# Changes to a nanobody designed against a DUF86 domain-containing protein

Target, a DUF86 domain-containing protein: MKNDIVYIKHIIDSIEKIESYTDQLGKEGFIKSGLIQDAVIRNLEIIGEATKNISIEFRKEHQGIPWRNMAGLRDVLIHDYFGVDLEIVWNVVEKELSKVKIELIDLI

Starting nanobody (VHH): EVQLVESGGGLVQAGGSLGLSCSASGLSFIFYDMGWYRQAPGKQREFVARIYGDGSANYADTVKGRFTISRDNAKNTVYLQMNSLKPEDTAVYYCSSRRAGGPDYWGQGTLVTVSS

The predicted pose of the binder on its target:
């Protein structure tokens, strides 16, 4: 439980970094910036790794959060085709991270 | 808005094979677990298969070994390969999507008829 909260805070921090890096950028701007792409992808990997360290018991208590999908982020992003991976990455940034952040903030 | 559109249904002889697909739009596909359900006339809708974001899959006992679910995250598409079909597999097959903490979405269904 106590260690789980630490990992949750790391996930929230990584989401906030992604939000900062992509603020006012849009999809076209994201596709054009390799530096932003690398920073976002790295933080998505951190989110996935931190999620894997959250205890099974904690995840069972909070099944409204998509733990399995979050834990799988690194594997999905790394193993897909490169050009399609950037569109998948942007879709996660645009449509999922704020939802996940709100859900996680409620746990701390 | 989320849309799930099934295709691939049709008439097939017993022992045959058929592949279904479901195209998803309006959602961040990798955050959704995708699934197939089916409903025969006069019966309740029943679970067939589900594939999770991590690629793992679960199957109803009645289809294990005969059906395979897969997903293509680049195409936002989930597939159901149905082999060794039996007349009791005749049903309308529905694509489903599920995100933890969110509502379920359903397609309009595609009819599969397996003749003797």

The site was largely helical. In the binder's first complementarity-determining region (CDR1), Ile30 and Phe31 covered a hydrophobic patch that included target Met70, Leu73, Val76, Ile88 and Val92. CDR2 met target Arg68, while CDR3 reached the Gly64–Pro66 loop, Glu96 and Glu103. Residues are numbered sequentially along each chain, not by an antibody scheme. All structures and binding effects described here were computed, not measured.

## F31L+Y52E

F31L+Y52E in the binder was expected to lower affinity sharply. Binder Phe31 had contacted target Pro66, Asn69, Met70, Leu73, Val92 and Glu96, and Tyr52 had rested against target Arg68. Although glutamate could in principle pair with that arginine, the mutant had no reliable binding pose. Neither change could be blamed individually.

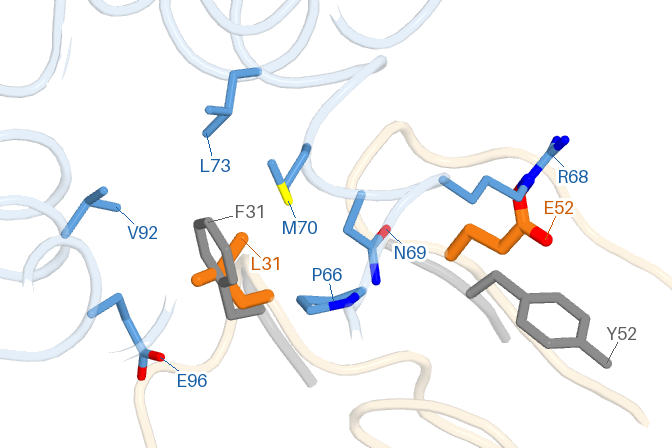
F31L+Y52E near target Arg68, Met70 and Leu73, with old side chains in gray, new ones in orange and target residues in blue. Each close-up shows one of several predicted models, with close polar atoms joined by dashes; the description keeps to bonds found in a majority of the models.

## R99N

Following R99N, the binder was predicted to bind much more weakly. Its Arg99 had lain against target Pro66 and formed salt bridges with Glu96 and Glu103, despite the nearby positive charge of target Lys99. The mutant's placement was uncertain, but short, neutral asparagine cannot supply those bridges, which probably accounted for the loss.

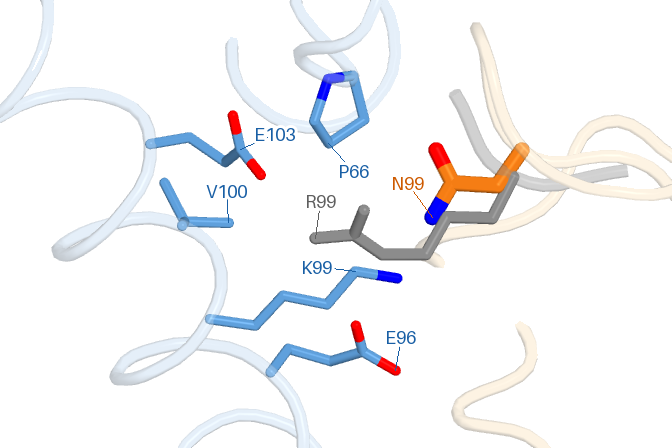
R99N with target Pro66, Glu96, Lys99 and Glu103.

## F31L+D33T+A100G

Modelling F31L+D33T+A100G suggested far poorer binding. Binder Phe31 had occupied the hydrophobic patch, Asp33 had grazed target Asn69, and Ala100 had sat against target Gly64, Ile65 and Pro66. With two binder loops altered and no dependable model of the complex, the cause remained unresolved.

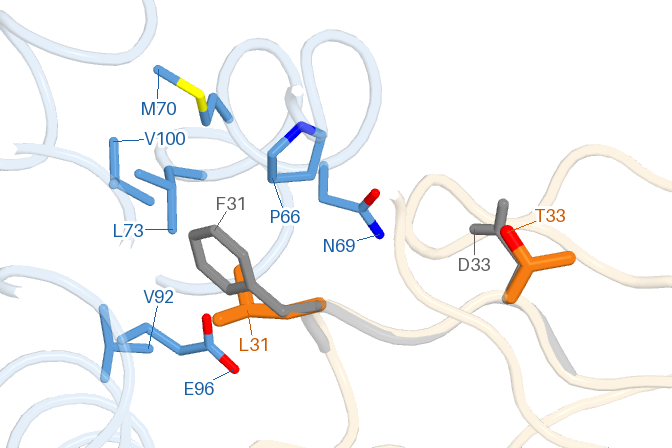
F31L and D33T laid onto the earlier design's pose, near target Pro66, Asn69 and Met70.

## I30F+Y52E+R99Y

I30F+Y52E+R99Y was expected to fall well behind the best design so far, still the starting nanobody. Binder Ile30 had fitted against target Val76, Ile88 and Val92, with a backbone hydrogen bond to Asn69, and Tyr52 had contacted target Arg68. No clear pose emerged. Removing the salt bridges of binder Arg99 was a plausible contributor, although it was not isolated here.

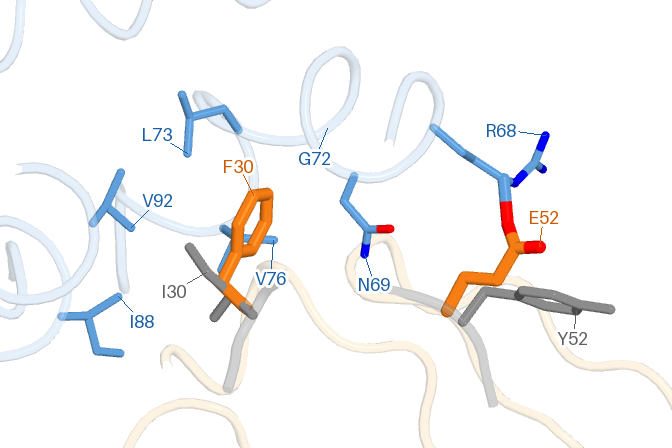
I30F and Y52E with target Arg68, Val76, Ile88 and Val92.

## G26V

For G26V, predicted binding was lower. Binder Gly26, in CDR1, had made no persistent contact, and the mutant could not be placed reliably, so contacts did not explain the result. Glycine permits backbone angles that valine disfavors, and the loop may have needed that freedom.

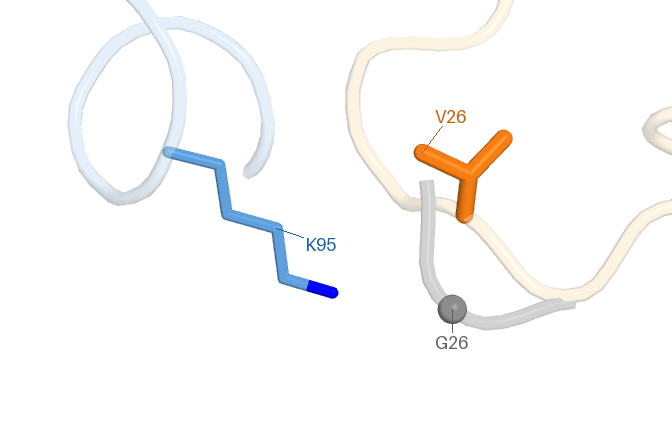
G26V superposed on the earlier design's pose, with target Lys95.

## F31W+Y32N

F31W+Y32N was expected to reduce affinity greatly. Binder Phe31 had lain in the hydrophobic patch, whereas Tyr32 had only brushed target Asn69 and Glu96. Tryptophan may have been too bulky for this spot, but the new contacts were undefined, and an effect of losing the tyrosine could not be excluded.

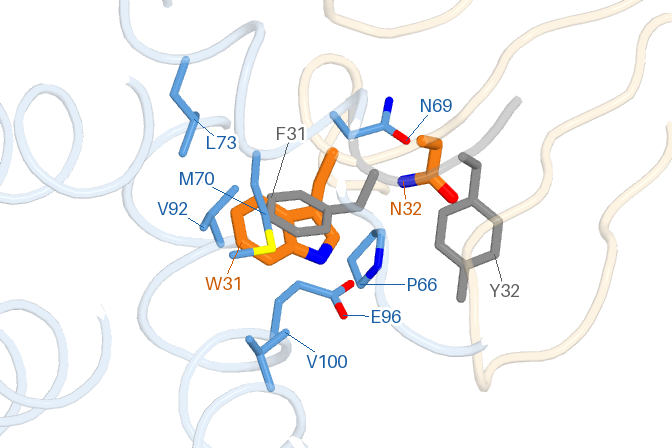
F31W+Y32N with target Asn69, Met70, Leu73 and Glu96.

## S28N+D54S

After S28N+D54S, the binder was modelled as binding much more weakly. Its Ser28 had touched target Glu96, and Asp54 had formed a salt bridge with target Arg68. The mutant lacked a convincing pose. Loss of the charge pair, crowding by the larger Asn28, or both could have been responsible.

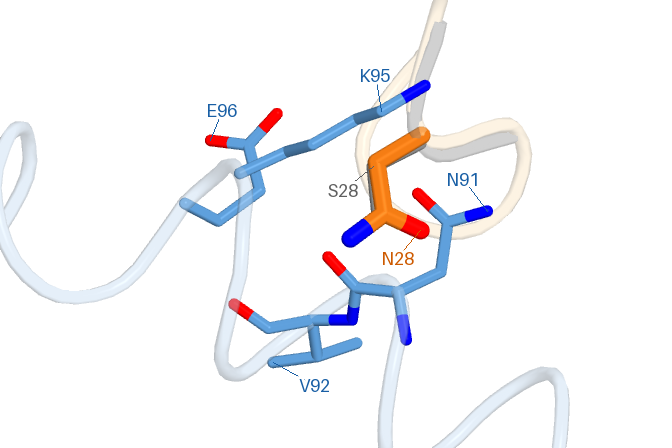
S28N laid onto the earlier design's pose, with target Asn91, Val92, Lys95 and Glu96.

## G101F

Calculations on G101F suggested far poorer binding. Binder Gly101 had made a hydrogen bond with target Gly64, backbone to backbone. Such a bond requires close approach of the chains, which phenylalanine may have hindered through its bulk or its narrower range of backbone angles. No trustworthy pose was available to confirm this.

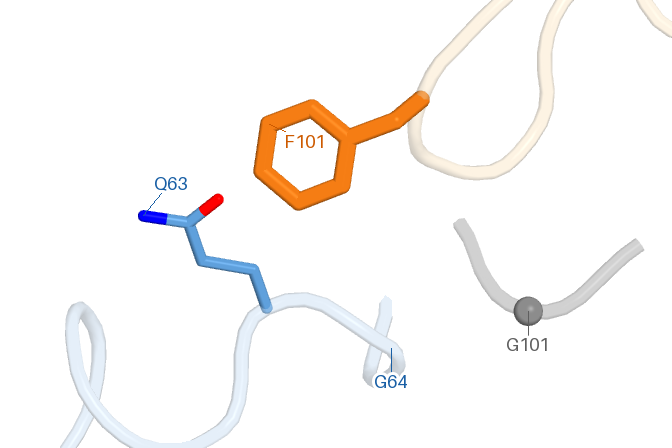
G101F superposed on the earlier design's pose, beside target Gln63 and Gly64.

## S28G+F31L+S56D

S28G+F31L+S56D was predicted to come out far ahead of the starting nanobody, and it became the best design so far. Binder Ser56 had scarcely reached target Arg68, whereas Asp56 packed against it and added a salt bridge alongside that of Asp54. Gly28 replaced the serine's packing against target Glu96 with a backbone hydrogen bond. Leu31 retained contact with target Asn69, Met70 and Glu96, gave up Pro66, Leu73 and Val92, and made a backbone hydrogen bond to Asn69.

Neighboring binder residues also adjusted. Ile30 lost its bond to target Asn69 but reached Leu73, Tyr32 settled against target Glu96, and Asp33 hydrogen-bonded to Asn69. Asp54 and Ala100 lost packing against target Arg68 and Ile65, respectively. Better charge pairing and a reseated CDR1 plausibly helped, but no single change could be credited. F31L had also appeared in two unfavorable mutants, so the accompanying changes evidently mattered.

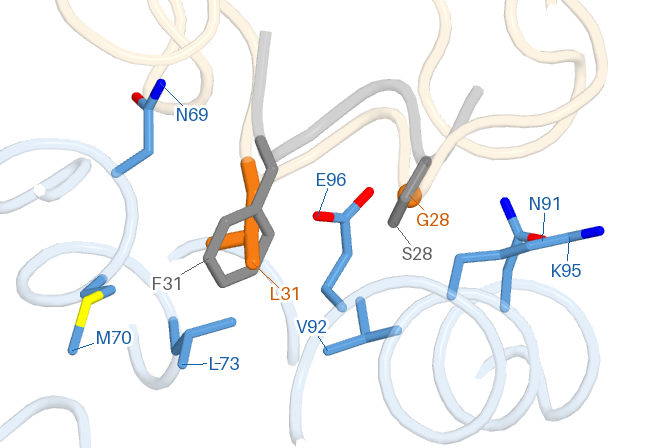
F31L and S28G with target Asn69, Met70, Leu73 and Glu96.

## Y52K+D56Y

For Y52K+D56Y, computed binding was much lower than for the new best design. Binder Tyr52 and Asp56 had both engaged target Arg68. The mutant's orientation was uncertain, but removing an acid and introducing a lysine probably made CDR2 a poorer electrostatic partner for that arginine.

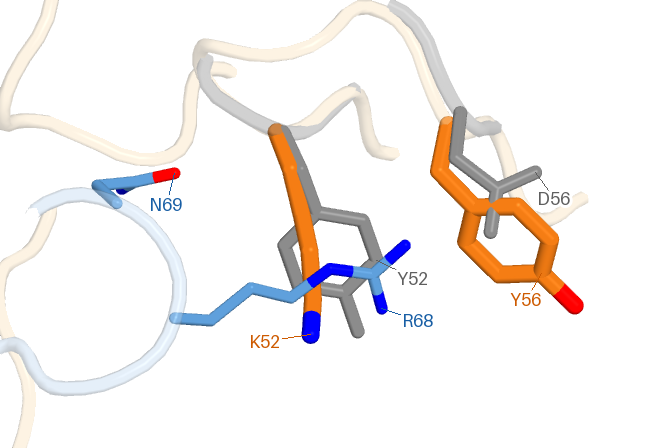
Y52K+D56Y laid onto the earlier design's pose, with target Arg68 and Asn69.

## F29D+Y52F

F29D+Y52F was expected to lower affinity severely. Binder Phe29 had shown no consistent target contact, and Y52F removed only a hydroxyl from the ring lying against target Arg68. These contacts offered little explanation, and the mutant yielded no reliable new ones. One possibility was that Phe29 supported the shape of CDR1 in a way that charged aspartate could not.

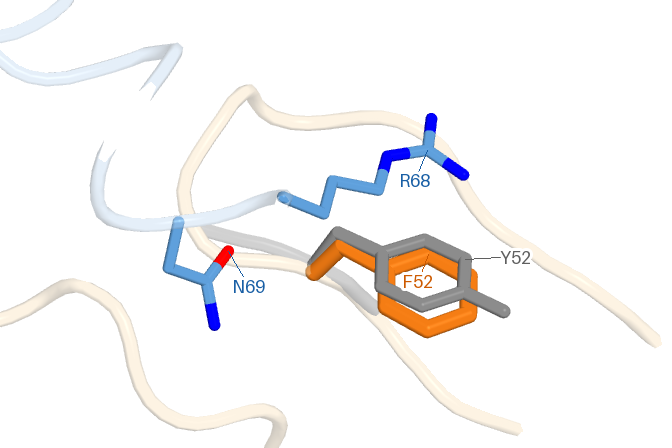
Y52F superposed on the earlier design's pose, with target Arg68 and Asn69.

## A100G

Following A100G, the binder was predicted to bind more strongly, and the change was carried forward. Binder Ala100 had pressed against target Gly64, whereas Gly100 only skimmed the loop from Gln63 to Pro66. The gains lay elsewhere: the backbone of binder Gly101 bonded to that of target Gln63, Phe29 made a backbone hydrogen bond to target Asn91, and framework Ala74 met target Ile88. Binder Tyr32 lost its packing against Glu96. Removing the methyl group may have let CDR3 relax and the nanobody settle more favorably.

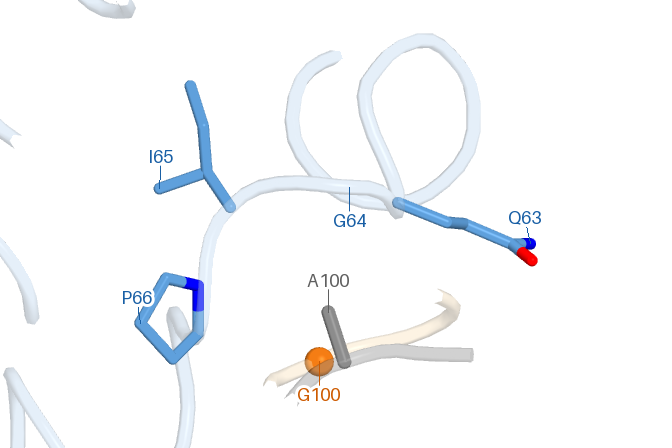
A100G with target Gln63, Gly64, Ile65 and Pro66.

## I30Y+L31I+G53V

Modelling I30Y+L31I+G53V on this background suggested much poorer binding. Binder Ile30 had nestled among target Leu73, Val76, Ile88 and Val92, while Leu31 and Gly53 had both made backbone hydrogen bonds to target Asn69. Tyrosine may have overfilled the patch, or the β-branched isoleucine and valine may have disturbed those bonds. The mutant gave no firm pose, and these effects were not separated.

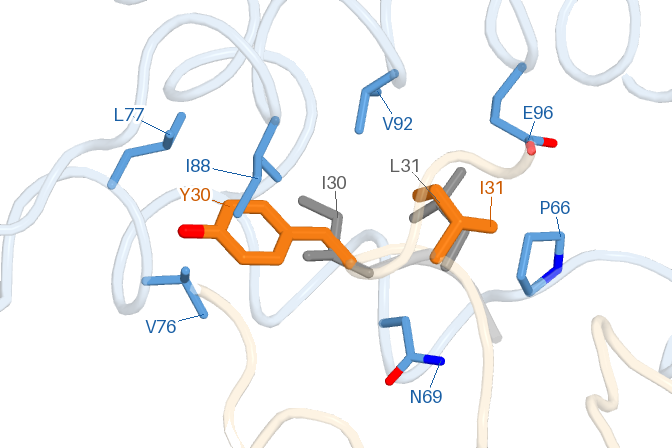
L31I and I30Y with target Asn69, Val76, Ile88 and Val92.

## D56S+R99Q+G101F

D56S+R99Q+G101F was expected to trail the best design so far by a wide margin. It removed the charges through which binder Asp56 had paired with target Arg68, and binder Arg99 with target Glu96 and Glu103. It also replaced the glycine bonded to target Gln63. Although the new geometry was unresolved, the outcome agreed with those of R99N and G101F alone.

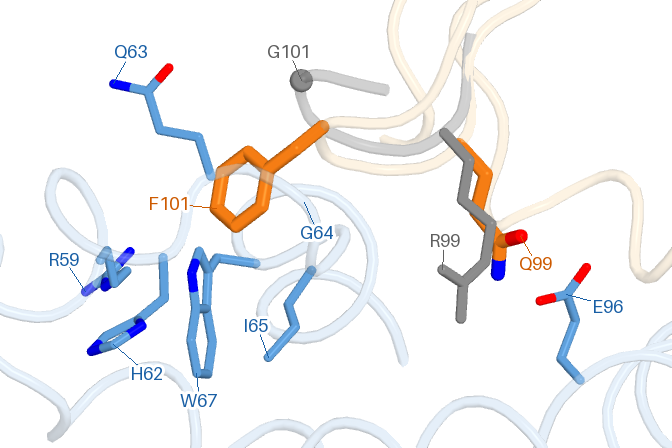
G101F and R99Q laid onto the earlier design's pose, with target Gln63, Gly64 and Glu96.

## F29W+D33H

For F29W+D33H, predicted binding was far lower. Binder Phe29 had made a backbone hydrogen bond to target Asn91, and Asp33 had bonded to target Asn69. Both replacements were larger and might have displaced CDR1, but the complex was too uncertain to show whether either did.

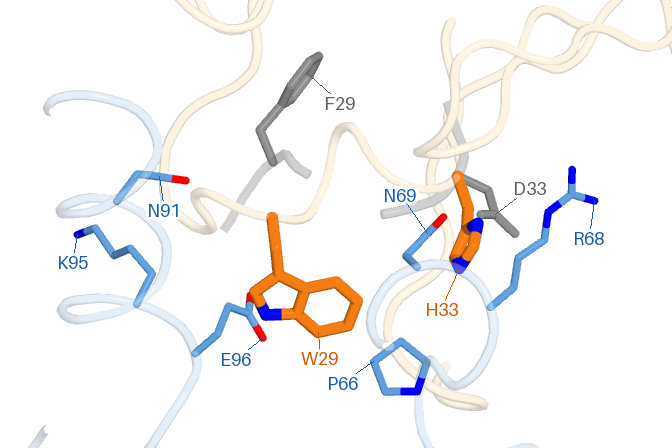
F29W+D33H superposed on the earlier design's pose, with target Arg68, Asn69 and Asn91.

## L27M+D33T

L27M+D33T was expected to raise affinity, and both changes were retained. Binder Met27 preserved the leucine's backbone hydrogen bond to target Asn91, and Thr33, small and polar like aspartate, kept the bond to target Asn69. Binder Leu31 gained contact with target Leu73, while binder Asp54 came near the like-charged target Asp75. Closer hydrophobic packing may have outweighed that repulsion, but the unchanged contacts at positions 27 and 33 did not reveal which change helped.

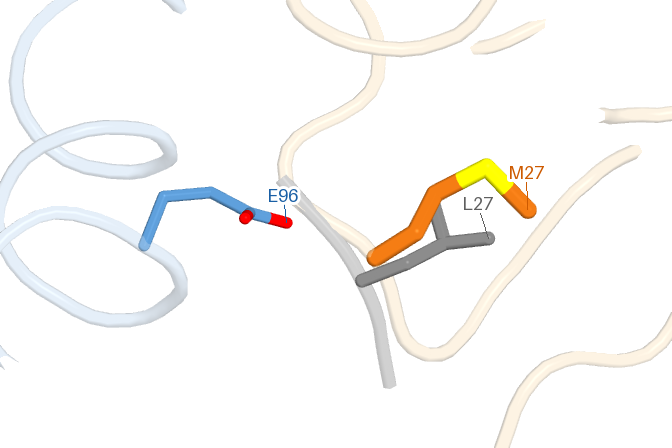
L27M with target Glu96.

## The final design and what the predictions favored

The best design overall carried L27M+S28G+F31L+D33T+S56D+A100G and was predicted to bind far better than the starting nanobody, with a confidently modelled interface.

Final sequence: EVQLVESGGGLVQAGGSLGLSCSASGMGFILYTMGWYRQAPGKQREFVARIYGDGDANYADTVKGRFTISRDNAKNTVYLQMNSLKPEDTAVYYCSSRRGGGPDYWGQGTLVTVSS

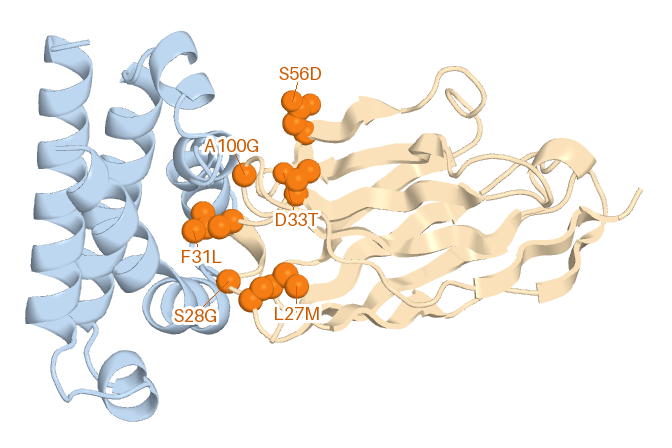
The final complex, with the target in pale blue, the binder in pale orange and side chains that differ from the start as orange spheres.

F31L+D33T+A100G had sharply weakened predicted binding in the starting nanobody, yet all three changes appeared in the final design. Their combined effect therefore seemed to depend on the background, which now included Met27, Gly28 and Asp56.

The predictions favored a binder that covered the target's hydrophobic patch with medium-sized nonpolar side chains, Ile30 and Leu31. Around these, backbone hydrogen bonds linked binder positions 27 and 29 to target Asn91, Gly28 to Glu96, and positions 31 and 53 to Asn69. A small hydrogen-bonding side chain at binder position 33 also suited Asn69. On the flanks, the models preferred complementary charges: binder Asp54 and Asp56, beside Tyr52, for target Arg68, and binder Arg99 for target Glu96 and Glu103. Glycines at binder positions 100 and 101 suited the target's Gln63–Pro66 loop.

The clearest changes to avoid, each predicted to be harmful alone, were the loss of Arg99 and the addition of bulk at Gly101 or, less severely, Gly26. Aromatic residues at binder position 30, tryptophan at 31, replacement of Phe29 or Tyr52, and removal of the CDR2 acids were also disfavored, although these were examined only in combination with other changes.